The target is a CUE domain-containing protein from Actinomycetes.

Target sequence: MDRSEEHRAISEVVDRLAKQFPGLPTEDVREAVQQVQPEFEQAPIRDFVPLFVERGAKSRLRQTTS

Starting binder sequence: LEREIERVTRRIAAKGDASDARTFREAARRLLRAIRRLAEGTDVDRHLAQIRMLRKLMRMLIADNGLSEGEWERLDRLILAEIERQRRKAQ

Modelled complex:
């Protein structure tokens, strides 16, 4: 997966999470994704980075809406 | 090892999410490939880094779908044994 495809996949993560948390501003969802992304900058398999980012950001968002 | 991967995959699909089961199976396939490449004796650090990431993903999917840490530990013992087996083939 090249970095352009990864960037596109991360944008899709933001979109999916925004639909799952409709009571949050999209900016808050994007911020959660941005807070998680640095953890995976050195990941050896880029194909799975969007999955890790989605799960990490979702966990953060669940904590803020509980 | 492959039999246990299939058993865990089926449990994720049955107890949890079918999409996560597909992801688990794909991660396991890449894991097995990376482990087999250890027998080549080259790029060992890269293959070990891939193995670490894939083990982390598989552990996460097990936990997220309500399977116990003991199930991960049983699977991981087989993974670690296979890693050692393939590394011995390199020498």

Every structure and binding outcome described here was predicted by computation, and none was measured.

The first mutant changed the binder at two positions, T23I in helix 2 and L54A in helix 3. T23 had only grazed target L51, while L54 had rested against target I45 and F48. The pair was predicted to bind far more tightly and became the incumbent, the design on which further mutations were made. I23 lay against target L51 and E54, and A54 retained only F48. The pose shifted: binder D17 and S19 gained polar contacts with target K58, and S19 also with Q20, while binder D20 and R30 lost their salt bridges. Better hydrophobic cover for L51 and less bulk near F48 may both have helped.

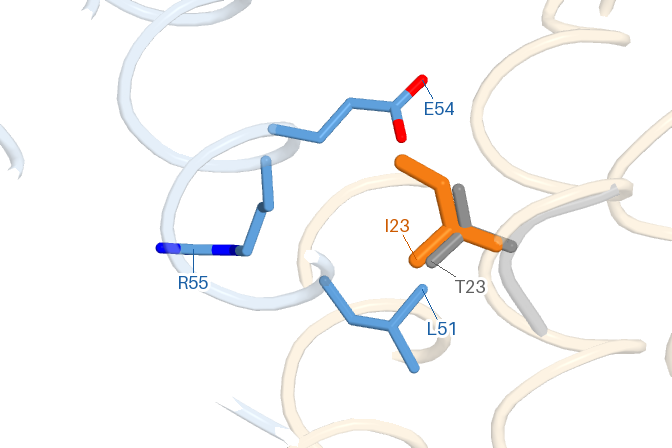
T23I beside target L51, E54 and R55, with the old binder laid onto the new pose (old side chain gray, new orange, target residues blue). In every panel, a dashed line is a polar contact in that particular model; the description keeps to bonds found in a majority of the models.

Next came Q50D and M53V in helix 3. Q50 had hydrogen-bonded to target D47, and M53 had nestled among target I45, F48 and F52. The calculation strongly disfavored this mutant. D50 lost the hydrogen bond and merely brushed I45 and F48, while V53 kept the methionine's partners. A carboxylate near the acidic D47 was a likely liability, although the shorter, branched valine may also have filled its space less well.

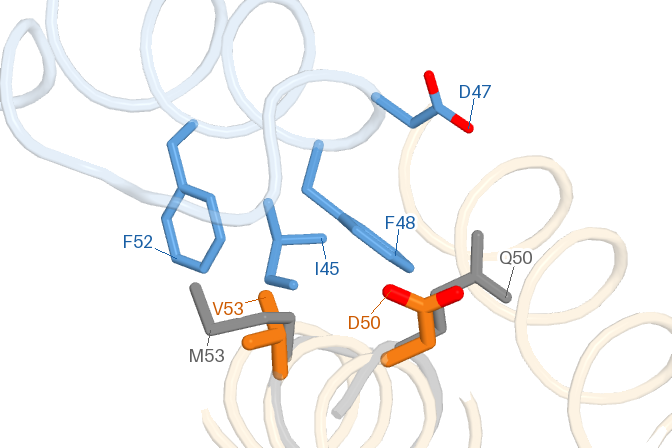
M53V and Q50D with target I45, D47, F48 and F52.

R30H in helix 2 was combined with M53L. R30 had hydrogen-bonded to the backbone of target D47 and leaned on F48 and L51, while M53 occupied its hydrophobic patch. Predicted binding was about the same, and the incumbent stayed. H30 touched only target F48, whereas L53 still reached I45, F48 and F52. Unless the two effects cancelled, leucine could stand in for methionine and the arginine's hydrogen bond mattered little.

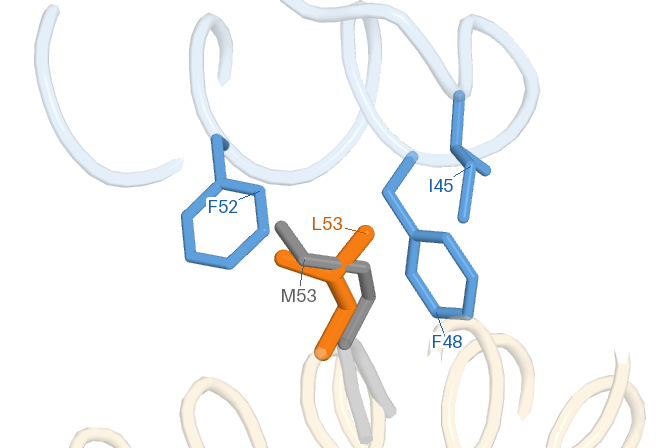
M53L with target I45, F48 and F52.

The single mutation L57F enlarged a helix 3 residue that had sat against target L51 and F52. This mutant was predicted to bind more weakly. F57 kept both partners and added target R55, but binder A49 lost touch with target I45, and binder K56 with target F52. The rigid ring probably pushed neighboring parts of the helix away, showing how a local gain can carry a cost elsewhere.

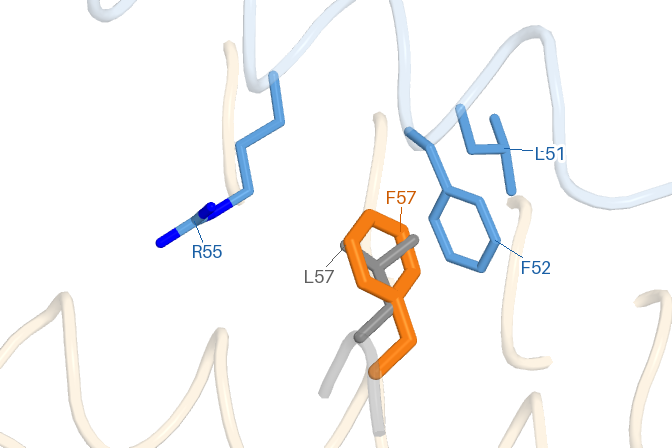
L57F with target L51, F52 and R55.

R22I and R30K replaced two arginines in helix 2. R22 had formed a salt bridge with target E54 and lain alongside target R16 despite their like charges; R30 had contacted target D47, F48 and L51. The calculation disfavored the pair. I22 made no lasting contact with the target, and K30 kept F48 and L51 without the backbone hydrogen bond. Since that bond had seemed dispensable with histidine, the lost salt bridge was the likelier cause.

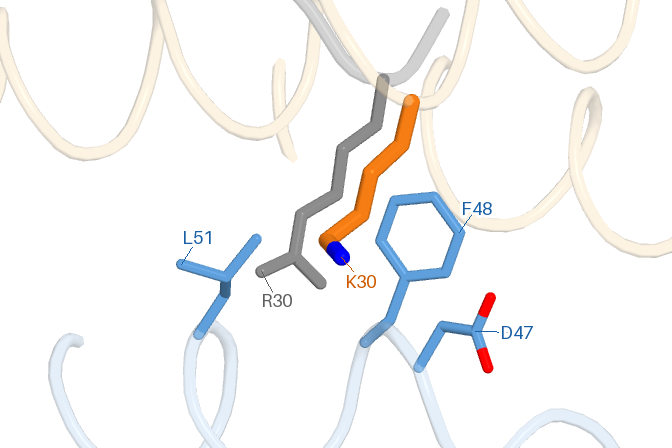
R30K with target D47, F48 and L51.

Another helix 2 mutant carried S19T and R30F. S19 had hydrogen-bonded to target Q20 and K58, and R30 had spanned target D47, F48 and L51. The prediction hardly moved, so neither mutation was kept. T19 held the bond to Q20 and touched E54 and K58, while F30 lay against the arginine's former partners. Binder I23 gained target R55, but binder Q50 lost its bond to D47. Added packing may have offset the lost hydrogen bonds.

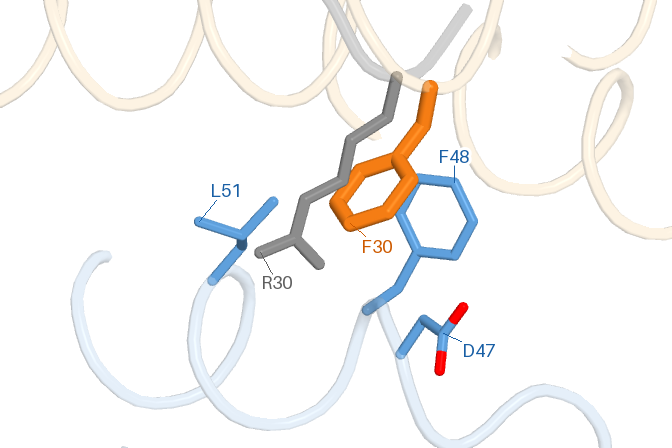
R30F with target D47, F48 and L51.

In helix 3, L57E was paired with D64A. L57 had covered target L51 and F52, and D64 had made a salt bridge with target R55. The mutant was predicted to bind far more weakly. It could not be placed reliably on the target, so its contacts were unknown. Burying a charge against hydrophobic side chains is usually costly, and alanine cannot form a salt bridge, so either mutation could have contributed.

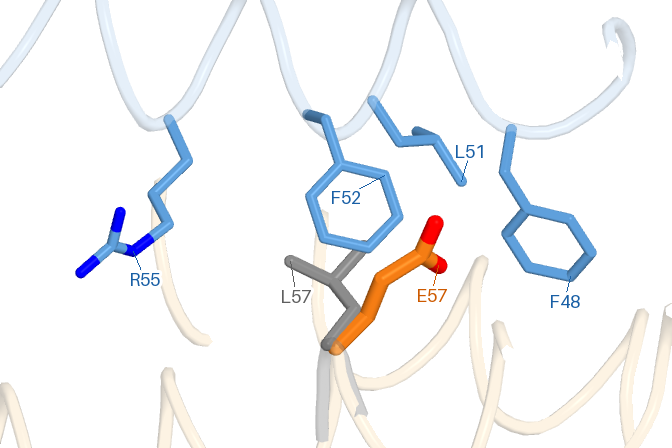
L57E, with the mutant laid onto the earlier design's pose, beside target F48, L51, F52 and R55.

I83A trimmed a residue in binder helix 4 that had no persistent contact with the target. The calculation favored it, and it became the incumbent. A83 had no such contact either, so the contacts did not explain the gain. A subtle change in how the binder's own helices fit together was one possibility.

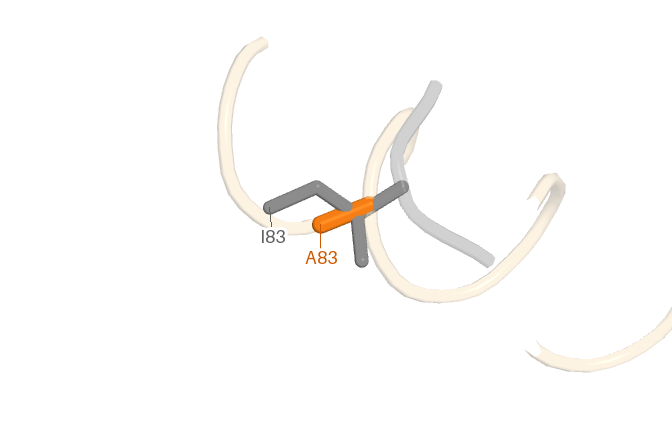
I83A, with no target residue near enough to be drawn.

R22A was then tried with R46Y in helix 3. R22 had engaged target R16 and E54, whereas R46 had only skimmed target I45. Weaker binding was predicted. A22 no longer reached the target, Y46 hydrogen-bonded to target D47, and binder Q50 lost contact with I45. As with R22I, losing the salt bridge to E54 was a plausible cause, though again a second mutation clouded the comparison.

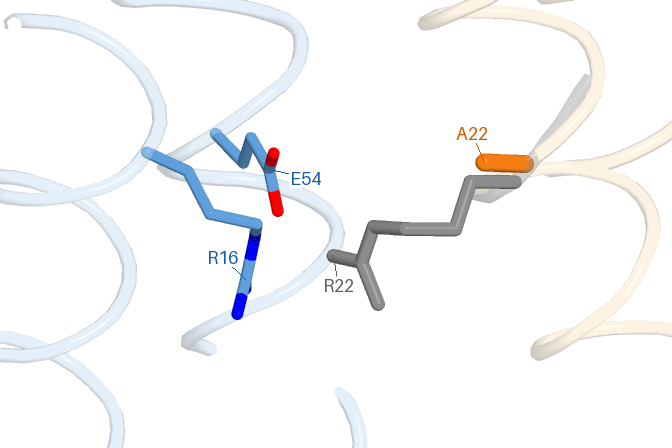
R22A with target R16 and E54.

S19Y and R30G enlarged one helix 2 side chain and removed another. S19 had hydrogen-bonded to target Q20 and K58, and R30 had rested on target F48 and L51. Predicted to bind more tightly, this mutant took over as the incumbent. Y19 spread across target R16, L17, Q20, E54 and K58 and hydrogen-bonded to E54. G30 scarcely reached F48, and binder Q50 lost its contact with that residue. The tyrosine plausibly drove the gain, since its ring can cover the nonpolar stems of charged side chains while its hydroxyl bonds to a carboxylate, but neither mutation was tested alone.

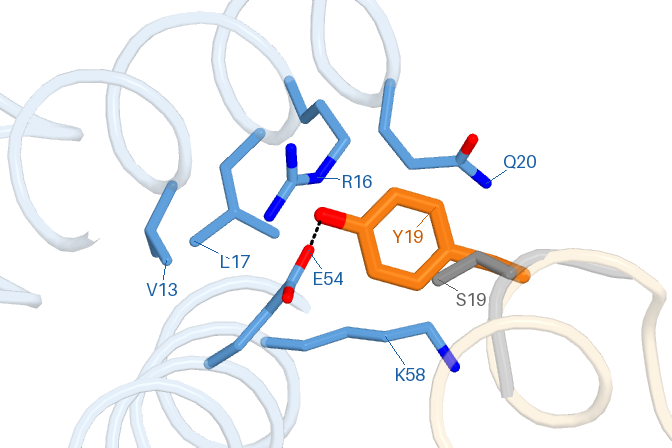
S19Y with target V13, R16, L17, Q20, E54 and K58.

The next mutant combined R22Y with G30N. R22 had still bridged to target E54 beside R16, and G30 had been at the fringe of target F48. The pair was disfavored by the calculation. Y22 lay against R16 and hydrogen-bonded to it, and N30 made fuller contact with F48. Relieving the like-charge pairing apparently did not repay the loss of the E54 salt bridge, although the asparagine may have had its own cost.

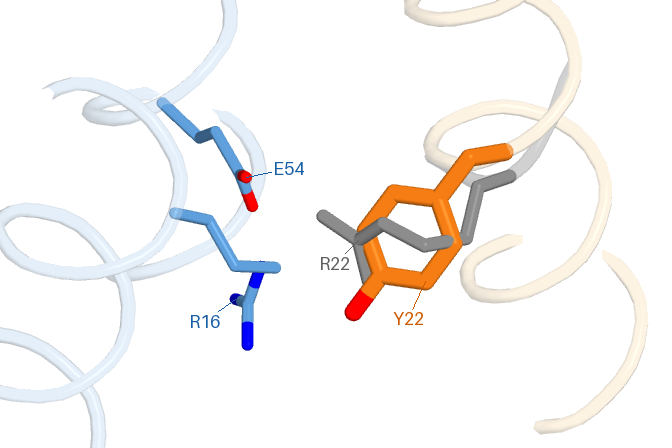
R22Y with target R16 and E54.

Y19W and A27S followed, both in helix 2. Y19 had covered target R16, L17, Q20, E54 and K58, while A27 had lightly touched target F48 and L51. Predicted binding fell sharply. Yet W19 kept the same partners, including a hydrogen bond to E54, and S27 remained as marginal as the alanine, so the contacts offered no explanation. The larger indole may have fitted less well, or serine may have destabilized the helix or been too polar for its surroundings.

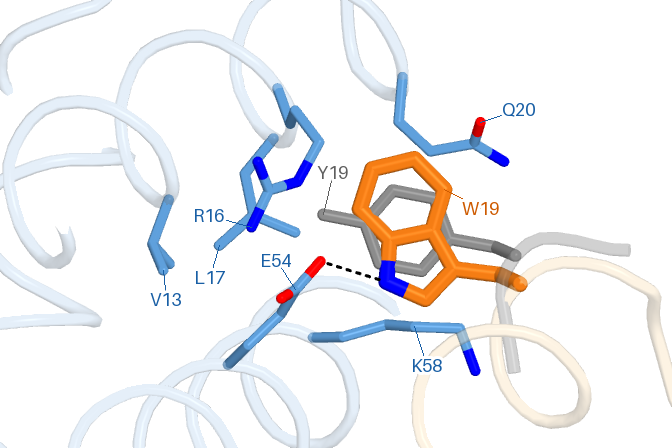
Y19W with target V13, R16, L17, Q20, E54 and K58.

Q50I and D64Y replaced two polar residues in helix 3. Q50 had touched target I45 and hydrogen-bonded to D47, and D64 had paired with target R55. This mutant was predicted to bind more weakly. I50 settled against target F48 and Y64 against R55, without the former polar bonds. Binder D20 picked up a salt bridge to R55, while binder L57 and M60 lost contact with it. The tyrosine may have displaced that arginine, and losing the D47 bond may have added to the cost.

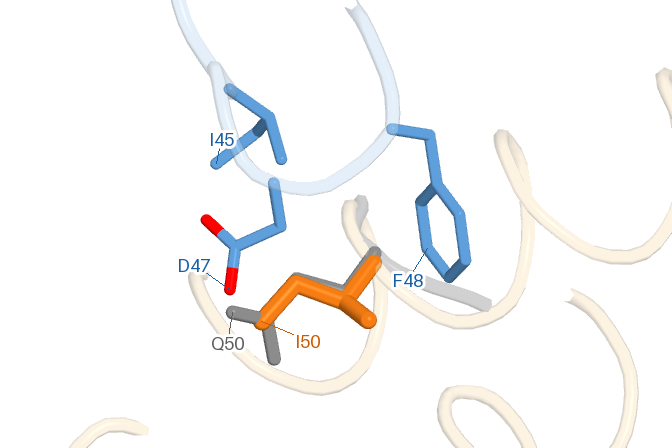
Q50I with target I45, D47 and F48.

R46K altered a helix 3 arginine that, in this incumbent, formed a salt bridge with target D47. The calculation showed no real preference, and the arginine was retained. K46 lost the bridge and only grazed target I45, while binder Q50 gained contact with target F48. This salt bridge seemed to be worth little, or was easily compensated.

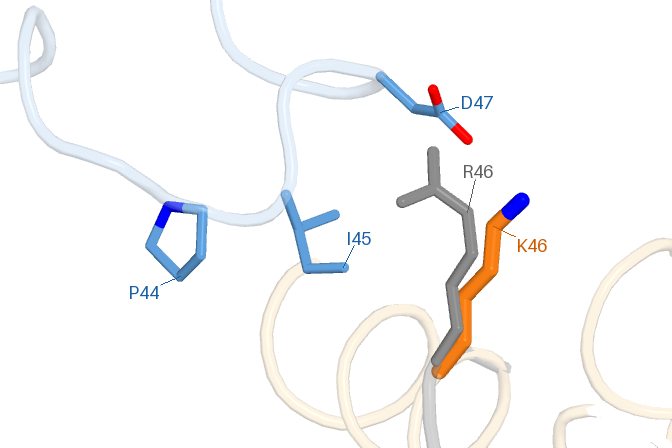
R46K with target P44, I45 and D47.

I23K was paired with L61V in helix 3. I23 had fitted against target L51, E54 and R55, whereas L61 had made only glancing contact with R55. The mutant was heavily disfavored. No dependable binding pose emerged, leaving no new contacts to inspect. Placing a positive charge against the hydrophobic L51 and near R55 was the more obvious suspect, though valine's poorer fit in helices could also have mattered.

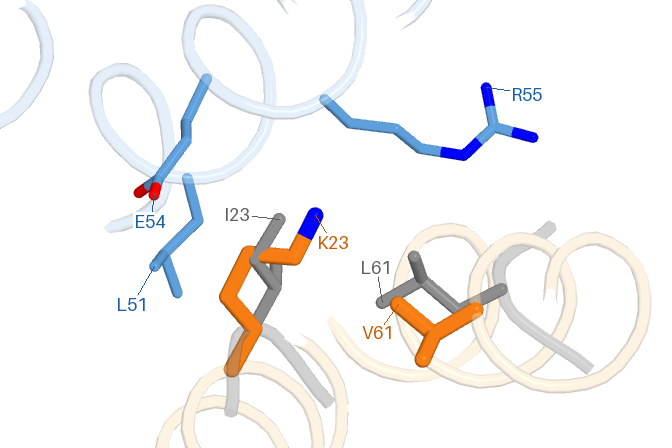
I23K and L61V with target L51, E54 and R55.

Q50K and D64Q revisited the binder glutamine that contacted target I45 and D47 and the aspartate that bridged to target R55. Predicted binding was essentially unchanged, and the incumbent remained. K50 formed a salt bridge with D47 and touched F48, Q64 hydrogen-bonded to R55, and binder R46 gained contact with I45. Set beside Q50I with D64Y, this suggested that these positions could vary so long as they offered suitable polar partners.

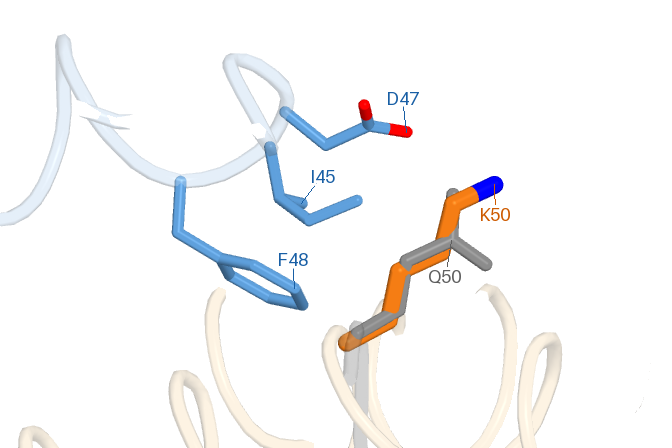
Q50K with target I45, D47 and F48.

Y19T and I23W redistributed bulk along helix 2. Y19 had lain across target R16, L17, Q20, E54 and K58, and I23 against target L51, E54 and R55. Far weaker binding was predicted. The mutant had no trustworthy placement on the target. Threonine had seemed tolerable in place of serine but presumably could not cover the tyrosine's surface, and tryptophan may have been too large for the isoleucine's space.

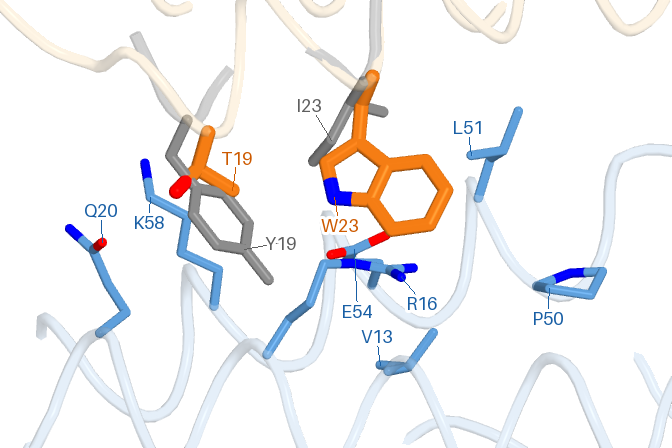
Y19T and I23W, with the mutant laid onto the earlier design's pose, beside target V13, R16, Q20, P50, L51, E54 and K58.

The best design overall carried S19Y, T23I, R30G, L54A and I83A. It had a confidently modelled interface and was predicted to bind far more tightly than the starting binder.

Final binder sequence: LEREIERVTRRIAAKGDAYDARIFREAARGLLRAIRRLAEGTDVDRHLAQIRMARKLMRMLIADNGLSEGEWERLDRLILAEAERQRRKAQ

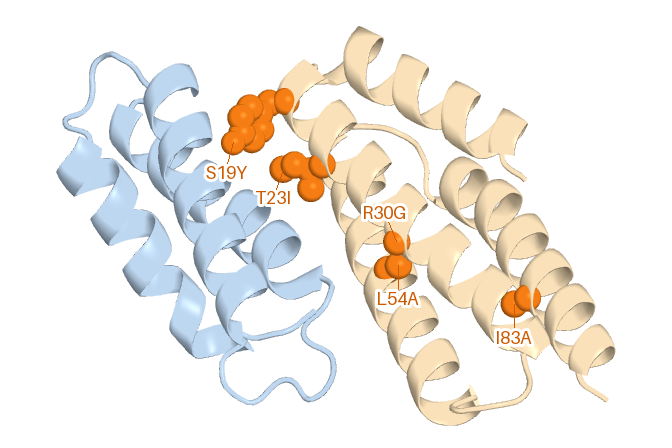
The whole final complex, with the target pale blue, the binder pale orange and the side chains that differ from the start as orange spheres.

Taken together, the predictions favored a binder that covered the target's hydrophobic I45, F48, L51 and F52 with moderately sized nonpolar side chains: isoleucine at 23, methionine or leucine at 53 and leucine at 57, alongside a small alanine at 54. Around that patch they favored tyrosine at 19 and arginine at 22, both engaging target E54. They also favored a polar partner for target D47 at binder position 50 (glutamine or lysine) and for target R55 at 64 (aspartate or glutamine). Binder positions 30 and 46 appeared more forgiving, and alanine at 83 was preferred for reasons the interface did not reveal.

The changes to avoid, by these predictions, were charges or large aromatic rings at binder positions 23 and 57, an acid at 50, and replacement of Y19 or R22. Apart from L57F and I83A, these preferences rested largely on paired mutations, so the share belonging to each position remained an inference.